The target is an AlpA family phage regulatory protein: MAASNDDARPQGGAHLPQTGFIRLTSILAPRGPIPVARSTWWAGVAAGRYPKPVRLGPRITAWRVEDIRALIEKGAG

The starting antibody Fv, with VH and VL each numbered sequentially: VH: EVQLLESGGGLVQPGGSLRLSCAASGFTISSADMSWVRQAPGKGLEWVSAIFSDNGKAYYADSVKGRFTISRDNSKNTLYLQMNSLRAEDTAVYYCVKLQSMDGDSSPNSDESWGRGTTVTVSS VL: QSVLTQPPSVSEAPGQRVTIACSGSSSLISNSLMSWYQQLPGKAPTLLIYYDDMRASGVSDRFSGSKSGTSASLAISGLQSEDEADYYCAAFVPSLRIWVFGGGTKVTVL

In silico complex, binder last:
């Protein structure tokens, strides 16, 4: 990443919203804090290693931020 | 509106070849996960092949691996299934499928959609 | 060897609840995202349930899916004559990017 830019772009890595719901593109790298491939993520969801999503409305599938934060805290610890 | 229109089915002798086409509209085929599913007369559904937008790779059921090739032509927004070394057990209606999106994004083309099917008959 | 087994048929009276089991090895079921399809006579299949328990757009809440251990299940509550169809489970194995379909279950409304 180029040093010093004045955009309001989200930083990569472990940054999460404070509360609420988050979509997969904001969970996985580069936009989100979890550095796994999409197929690895869904394999983990299938096996119960990663949290199941919730559906907020038509075509809106998301994860609870607290579930993602809990996952990060467990992996970091 | 998503539409999938299969063509290219017909009668062919064992050992022959056919290429099925699926003309897509209402979405860009290169951005979707696409699949072929078949159904022999009076039988259940059988997955045949898929091609994924994230890695561009094709995957096959064991029953067709080495004989069938899934591909797409992005300039024509068309999915293909090249079927070689056809056998009697390949006789089926073949459905083109736009798979349910796995990204979690809200998008008009995220829903799964199935075509009407095209019939392949492999017989002497 | 990936196999999903469904009963060939189930029947119930209108208004009742029917449950369709879809059984497989624990390794298949535990590594899969499960889907359910409805196929009305003479029609192409339509998606009912995906990701084990999420209803597809426009699908009545009378349909529900679940997954546990070596099995997935589709339940239809408040059974209606228009529910007479064939129902298929399917397993998507994300690590392998393959699908496996069950053999299908014919639902008859008595």
């Amino acid at each position: 990443m180029a040093a010093s830019n004045d955009d309001a772009r989200p930083q990569g890595g472990a940054h999460l919203p404070q509360t609420g719901f988050i979509r997969l593109t904001s969970i996985l790298a580069p936009r989100g804090p979890i550095p796994v491939a999409r197929s690895t993520w869904w394999a983990g969801v299938a096996a119960g290693r990663y949290p199941k999503p919730v559906r907020l409305g038509p075509r809106i599938t998301a994860w609870r931020v607290e579930d993602i934060r809990a996952l990060i805290e467990k992996g970091a610890g | 509106e998503v539409q999938l229109l299969e063509s290219g089915g017909g009668l062919v002798q064992p050992g022959g070849s056919l290429r099925l086409s699926c003309a897509a509209s209402g979405f860009t085929i290169s951005s979707a996960d696409m699949s072929w599913v078949r159904q022999a007369p009076g039988k259940g559904l059988e997955w045949v092949s898929a091609i994924f937008s994230d890695n561009g790779k094709a995957y096959y059921a064991d029953s067709v691996k080495g004989r069938f090739t899934i591909s797409r032509d992005n300039s024509k927004n068309t999915l293909y299934l090249q079927m070689n070394s056809l056998r009697a057990e390949d006789t089926a209606v073949y459905y083109c499928v736009k798979l349910q999106s796995m990204d979690g994004d809200s998008s008009p083309n995220s829903d799964e959609s199935w075509g009407r099917g095209t019939t392949v008959t492999v017989s002497s | 060897q990936s196999v999903l087994t469904q009963p060939p048929s189930v029947s119930e009276a209108p208004g009742q609840r029917v449950t369709i089991a879809c059984s497989g090895s624990s390794s298949l079921i535990s590594n899969s995202l499960m889907s359910w399809y409805q196929q009305l006579p003479g029609k192409a299949p339509t998606l009912l349930i995906y990701y084990d328990d999420m209803r597809a757009s426009g699908v009545s809440d009378r349909f529900s899916g679940s997954k546990s251990g070596t099995s997935a299940s589709l339940a239809i509550s408040g059974l209606q004559s228009e529910d007479e169809a064939d129902y298929y489970c399917a397993a998507f194995v994300p690590s392998l990017r393959i699908w496996v379909f069950g053999g299908g279950t014919k639902v008859t409304v008595l």

All structures and changes in binding here are computed, not measured.

What happens when VL Leu33Tyr and VL Pro94Phe bring in two aromatic rings? Leu33 rests against the target's Trp42 and Ala46, and Pro94 against Trp42 and Ala43. Computed binding drops sharply, so the starting design remains the running best. The variant has no reliable placement on the target, perhaps because the rings crowd the helix carrying Trp42.

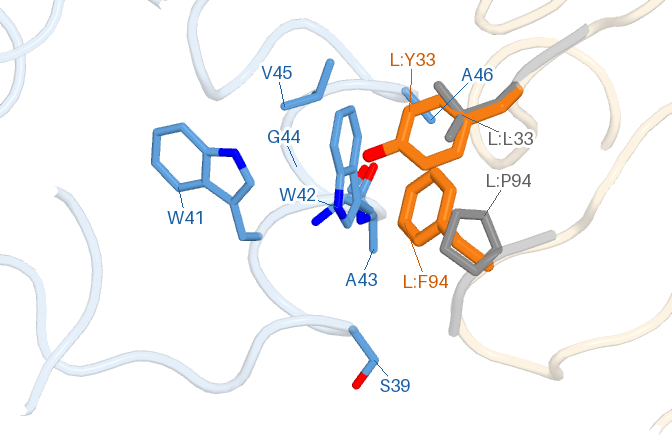
VL Leu33Tyr and Pro94Phe overlaid on the earlier pose near target Trp42, Ala43 and Ala46, with old side chains gray, new ones orange and target residues blue. Here and below, any dashes link polar atoms that lie close in one sampled model; the text goes by what most predictions agree on, which may be fewer bonds.

How does VL Leu33Ile fare alongside VL Ser30Tyr? Leu33 meets target Trp42 and Ala46, while Ser30 forms a backbone-to-backbone hydrogen bond with target Ala47. Again computed binding goes far down, and the pose is uncertain. Isoleucine branches closer to the backbone than leucine and may fit less well, though the bulky tyrosine could equally be responsible.

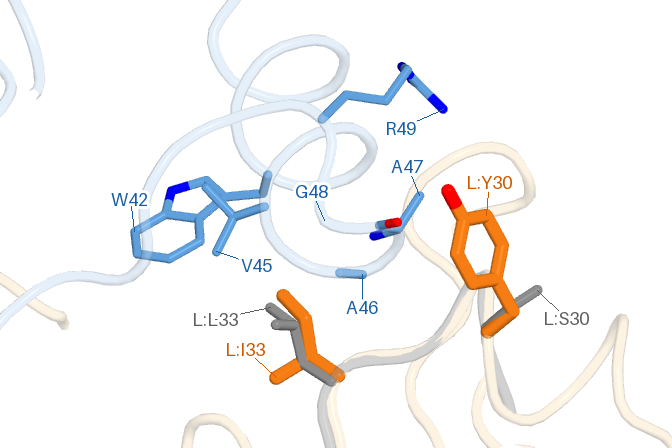
VL Leu33Ile and Ser30Tyr overlaid on the earlier pose, beside target Trp42, Ala46 and Ala47.

What about two glycines, VH Asp103Gly and VL Arg97Gly? Asp103 forms a salt bridge with target Arg38, and Arg97 grazes target Ser39. The result is a steep fall in computed binding, with no dependable pose. Glycine leaves no side chain to meet the target and may loosen both loops.

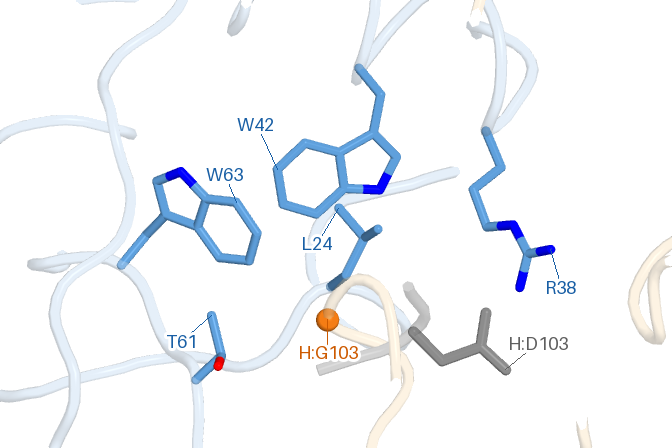
VH Asp103Gly near target Arg38 and Trp42.

Can amides stand in for acids, with VH Asp103Gln and VH Asp111Gln? These aspartates form salt bridges with target Arg38 and Arg59, respectively. Computed binding goes down, and the complex cannot be placed with confidence. Neutralizing both probably costs attraction to this arginine-rich surface, but the trial cannot say which charge matters.

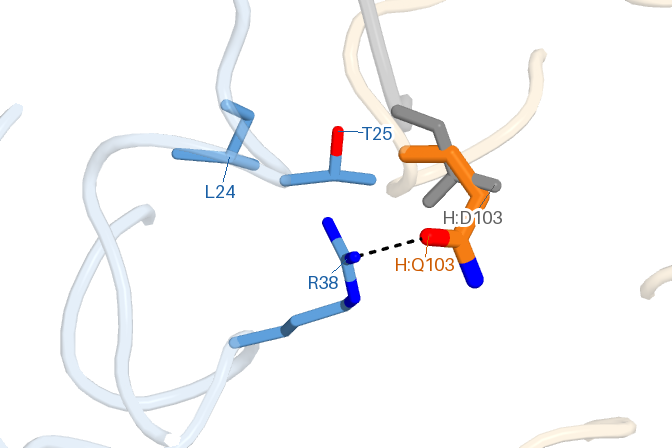
VH Asp103Gln with target Leu24, Thr25 and Arg38.

What does VH Gly104Tyr do when paired with VL Leu33Ile? Gly104 lightly brushes target Arg23, Arg59 and Thr61, and Leu33 lies against target Trp42 and Ala46. Computed binding falls a long way, and no clear pose emerges. The VH loop may need glycine's small size or flexibility, although the isoleucine has already appeared in one losing pair.

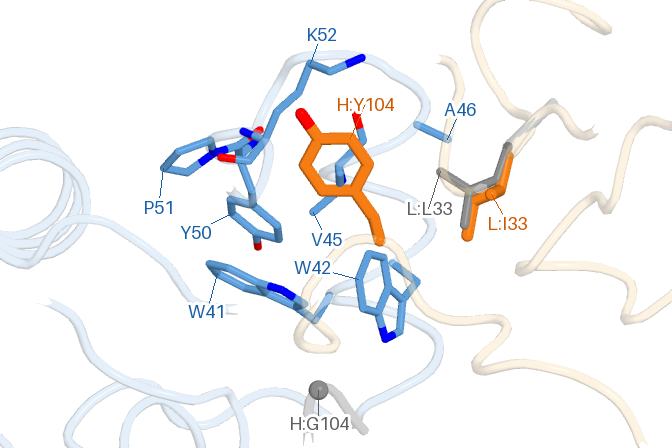
VH Gly104Tyr and VL Leu33Ile overlaid on the earlier pose, with target Trp42, Val45 and Ala46.

How do VL Pro94Leu and VL Ser95Gly affect the light chain's third loop? Pro94 contacts target Trp42 and Ala43, and Ser95 just reaches Ala43. Down goes computed binding, by a wide margin, with the placement unresolved. Trading a rigid proline away while adding a glycine plausibly unsettles the loop.

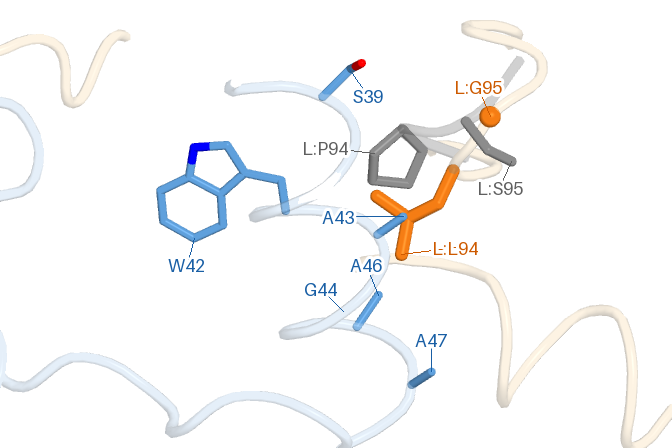
VL Pro94Leu and Ser95Gly overlaid on the earlier pose, near target Trp42 and Ala43.

What comes of VH Gln100Arg with VL Met54Phe? Gln100 has no consistent target contact, while Met54 lies along target Pro53, Val54 and Arg55. Computed binding goes up, and this becomes the running best. Phe54 touches the same residues, and its flat, rigid ring may cover them better than flexible methionine. Arg100 makes no lasting contact, though its contribution cannot be excluded. Elsewhere, VH Met102 gains contact with target Arg38 and Ser39, while VL Tyr50 and Ser57 lose hydrogen bonds to target Arg55.

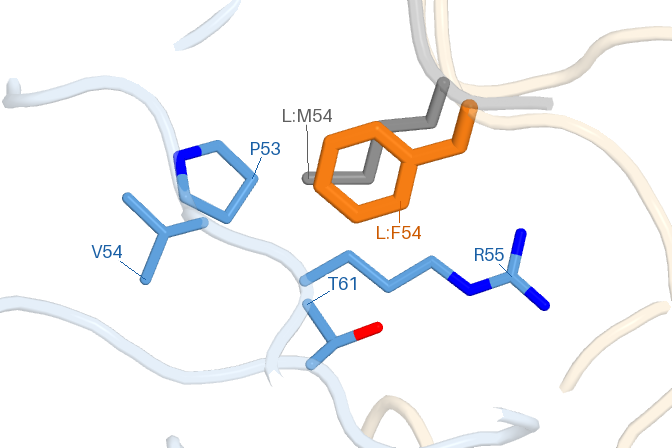
VL Met54Phe against target Pro53, Val54, Arg55 and Thr61.

On that background, what is the effect of VH Asp111Tyr and VL Ala56Gln? Asp111 holds its salt bridge to target Arg59, and Ala56 skims target Arg55. Computed binding goes down, so neither is kept. Tyr111 has no stable contact, and Gln56 remains peripheral. The lost salt bridge is the likeliest cost, apparently outweighing a new one between VL Asp53 and target Lys52.

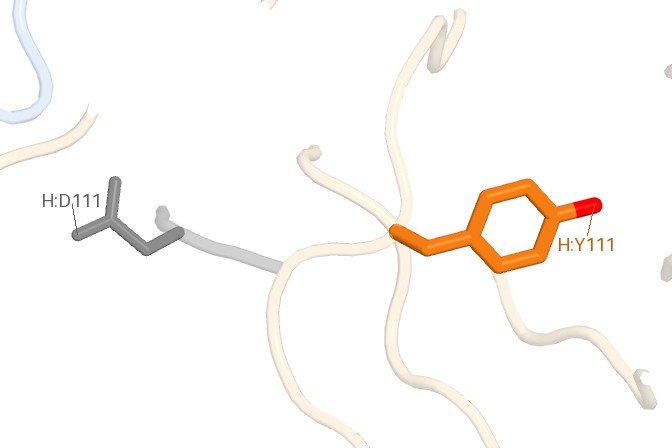
VH Asp111Tyr, with the old binder overlaid on the new pose and no target residue close enough to draw.

What if VH Asp103Phe, Ser107Asp and Ser110Asp arrive together? Asp103 pairs with target Arg38, Ser107 has no regular partner, and Ser110 grazes target Arg59. Computed binding rises, and all three join the running best. Phe103 gives up the salt bridge but nestles against target Arg38, Ser39 and Trp42. Asp107 forms a salt bridge with target Arg23 and hydrogen bonds to Thr25 and the backbone of Leu24 and Thr25, while Asp110 leans on Arg59. The backbones of VH Gly104 and Ser106 now hydrogen-bond to Arg38. The loop seems to profit from a ring near Trp42 and acids near the arginines, but no single substitution can claim the gain.

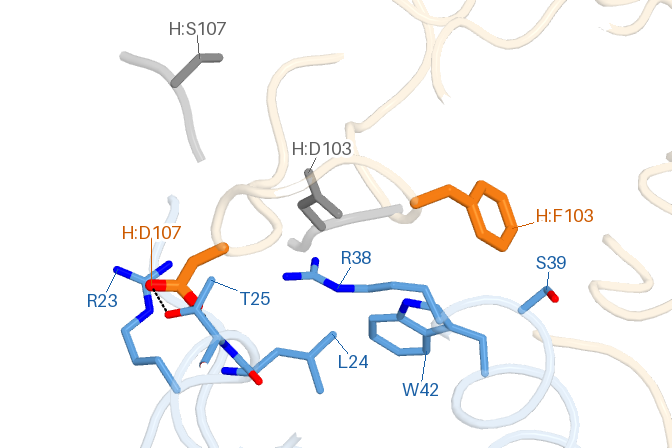
VH Asp103Phe and Ser107Asp near target Arg23, Thr25, Arg38 and Trp42, with the old binder overlaid on the new pose.

Where do VH Ser106Phe and VL Tyr50Arg lead? Ser106 has its backbone hydrogen bond to target Arg38, and Tyr50 now lacks a steady contact. Computed binding declines steeply, and the pair is dropped. Phe106 reaches target Arg23, Arg59 and Ile60, and Arg50 hydrogen-bonds to the backbone of target Pro58. However, VH Asp107 loses its hold on target Arg23 and Leu24, suggesting that the new contacts displace more valuable ones.

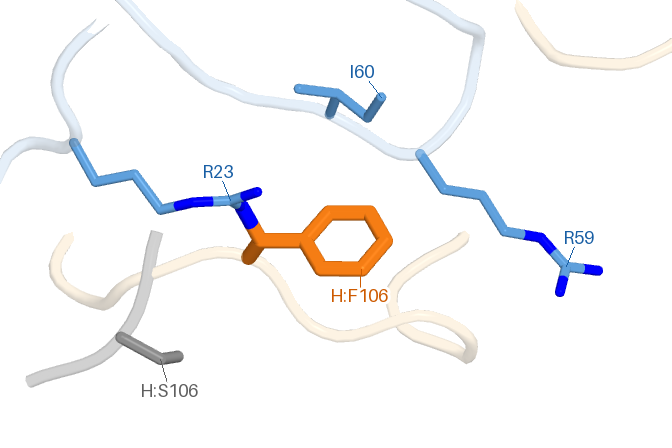
VH Ser106Phe near target Arg23, Arg59 and Ile60, with the old binder overlaid on the new pose.

What follows from VH Gly104Trp with VL Asp53Gln? Gly104 hydrogen-bonds to target Arg38 through its backbone, and Asp53 sits at the edge of target Lys52. There is a large drop in computed binding, and no trustworthy pose. Tryptophan may be too big for this position, while glutamine removes a charge that could complement the lysine.

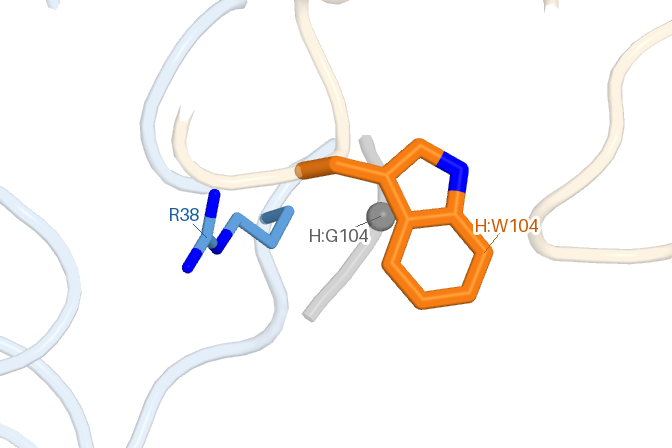
VH Gly104Trp overlaid on the earlier pose, beside target Arg38.

And an acid there, VH Gly104Glu, with VL Tyr50Val? Gly104 offers its backbone to target Arg38, while Tyr50 has no consistent partner. Computed binding goes well down. Glu104 only brushes target Leu24 and Arg38, and Val50 finds no stable contact. VH Phe103 loses target Ser39, VH Asp107 slips from target Arg23, and VH Arg100 approaches the like-charged target Arg55. All three replacements of Gly104 accompany large losses, hinting that the loop needs glycine, though none is tested alone.

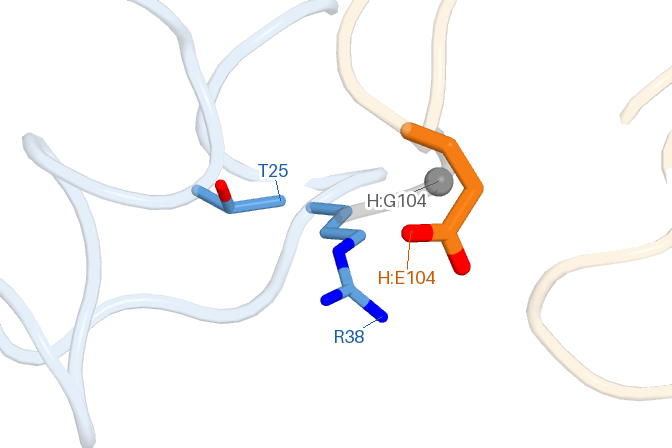
VH Gly104Glu near target Thr25 and Arg38, with the old binder overlaid on the new pose.

How do larger hydrophobic residues do at the rim, with VL Ser32Leu and VL Asp53Trp? Ser32 makes glancing contact with target Ala46, as Asp53 does with target Lys52. Computed binding sinks substantially, and the pose is too uncertain to interpret. Added bulk or the lost negative charge could be the cause.

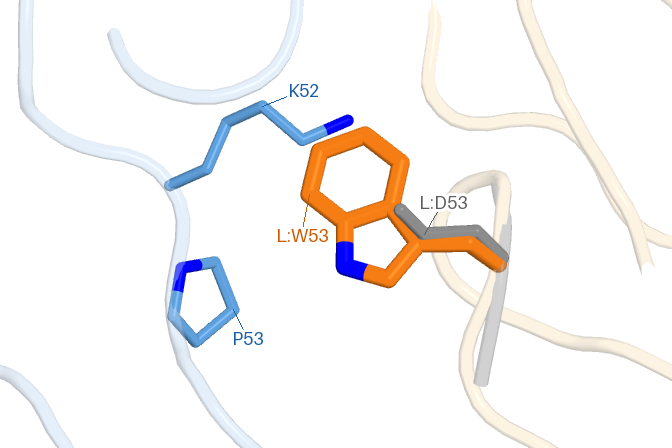
VL Asp53Trp overlaid on the earlier pose, near target Lys52 and Pro53.

What do VL Ser32Asn, Tyr51Phe and Phe54Asn do together? Ser32 grazes target Ala46, Tyr51 rests on target Trp42 and Thr61, and Phe54 covers target Pro53, Val54, Arg55 and Thr61. They send computed binding sharply down, leaving no convincing pose. Small, polar asparagine probably cannot replace the broad surface of Phe54, though the other substitutions may contribute.

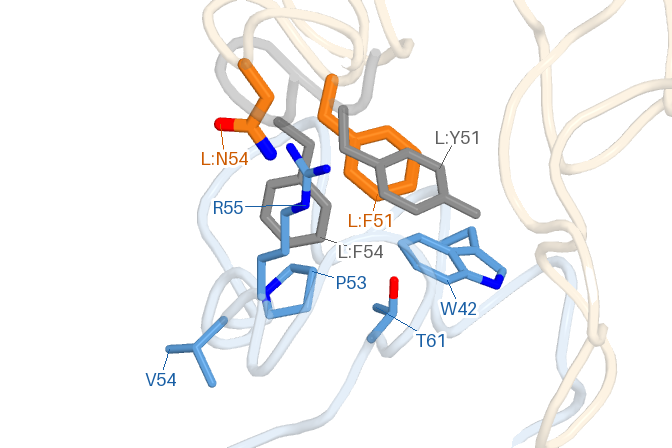
VL Tyr51Phe and Phe54Asn with target Trp42, Pro53, Val54, Arg55 and Thr61.

What is the result of VH Ser31Lys with VH Asn109Asp? Ser31 has no persistent contact, and Asn109 just reaches target Arg59. Computed binding goes up, making this the running best. Asp109 hydrogen-bonds to Arg59 through its backbone, and its charge may suit the basic surroundings. Lys31 still has no steady partner, so the contacts reveal no role for it.

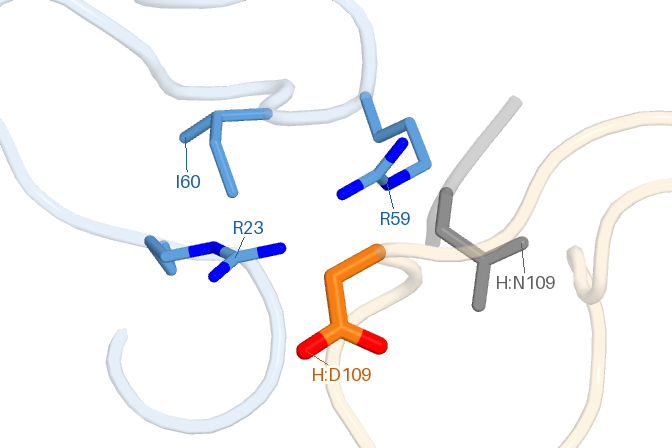
VH Asn109Asp near target Arg23, Arg59 and Ile60.

This is the best design overall, with a confidently modelled interface and predicted binding far above the start. It carries VH Ser31Lys, Gln100Arg, Asp103Phe, Ser107Asp, Asn109Asp and Ser110Asp, plus VL Met54Phe.

Its sequence: VH: EVQLLESGGGLVQPGGSLRLSCAASGFTISKADMSWVRQAPGKGLEWVSAIFSDNGKAYYADSVKGRFTISRDNSKNTLYLQMNSLRAEDTAVYYCVKLRSMFGDSDPDDDESWGRGTTVTVSS VL: QSVLTQPPSVSEAPGQRVTIACSGSSSLISNSLMSWYQQLPGKAPTLLIYYDDFRASGVSDRFSGSKSGTSASLAISGLQSEDEADYYCAAFVPSLRIWVFGGGTKVTVL

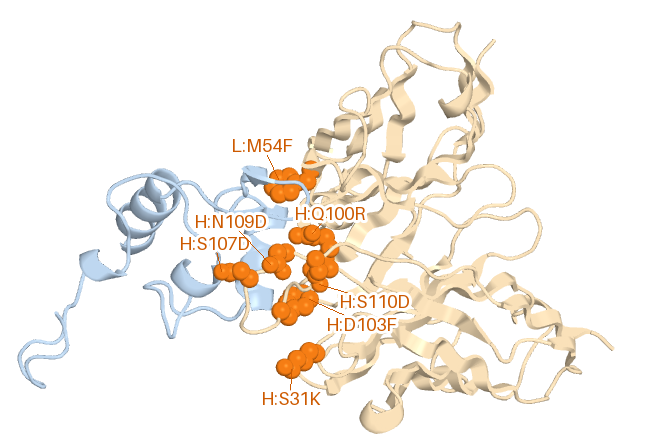
The whole final complex, with the target pale blue, the binder pale orange and side chains that differ from the start as orange spheres.

For this target, the predictions favor a hydrophobic cradle around its Trp42, built from VH Met102 and Phe103 and VL Leu33, Tyr51 and Pro94. They also favor an aromatic ring at VL 54 over the target's Pro53 to Arg55. Acids suit the basic surface nearby: VH Asp107 by target Arg23 and Thr25, VH Asp109 and Asp111 by target Arg59, and VL Asp53 by target Lys52. Target Arg38 can do without a salt bridge when VH Phe103 lies against it and the backbones of VH Gly104 and Ser106 supply hydrogen bonds.

The predictions argue against replacing VH Gly104, VL Leu33 or VL Pro94, neutralizing VH Asp111, or adding bulk at VH 106 and the VL rim. Since every trial combines substitutions, these preferences are inferences from groups of changes.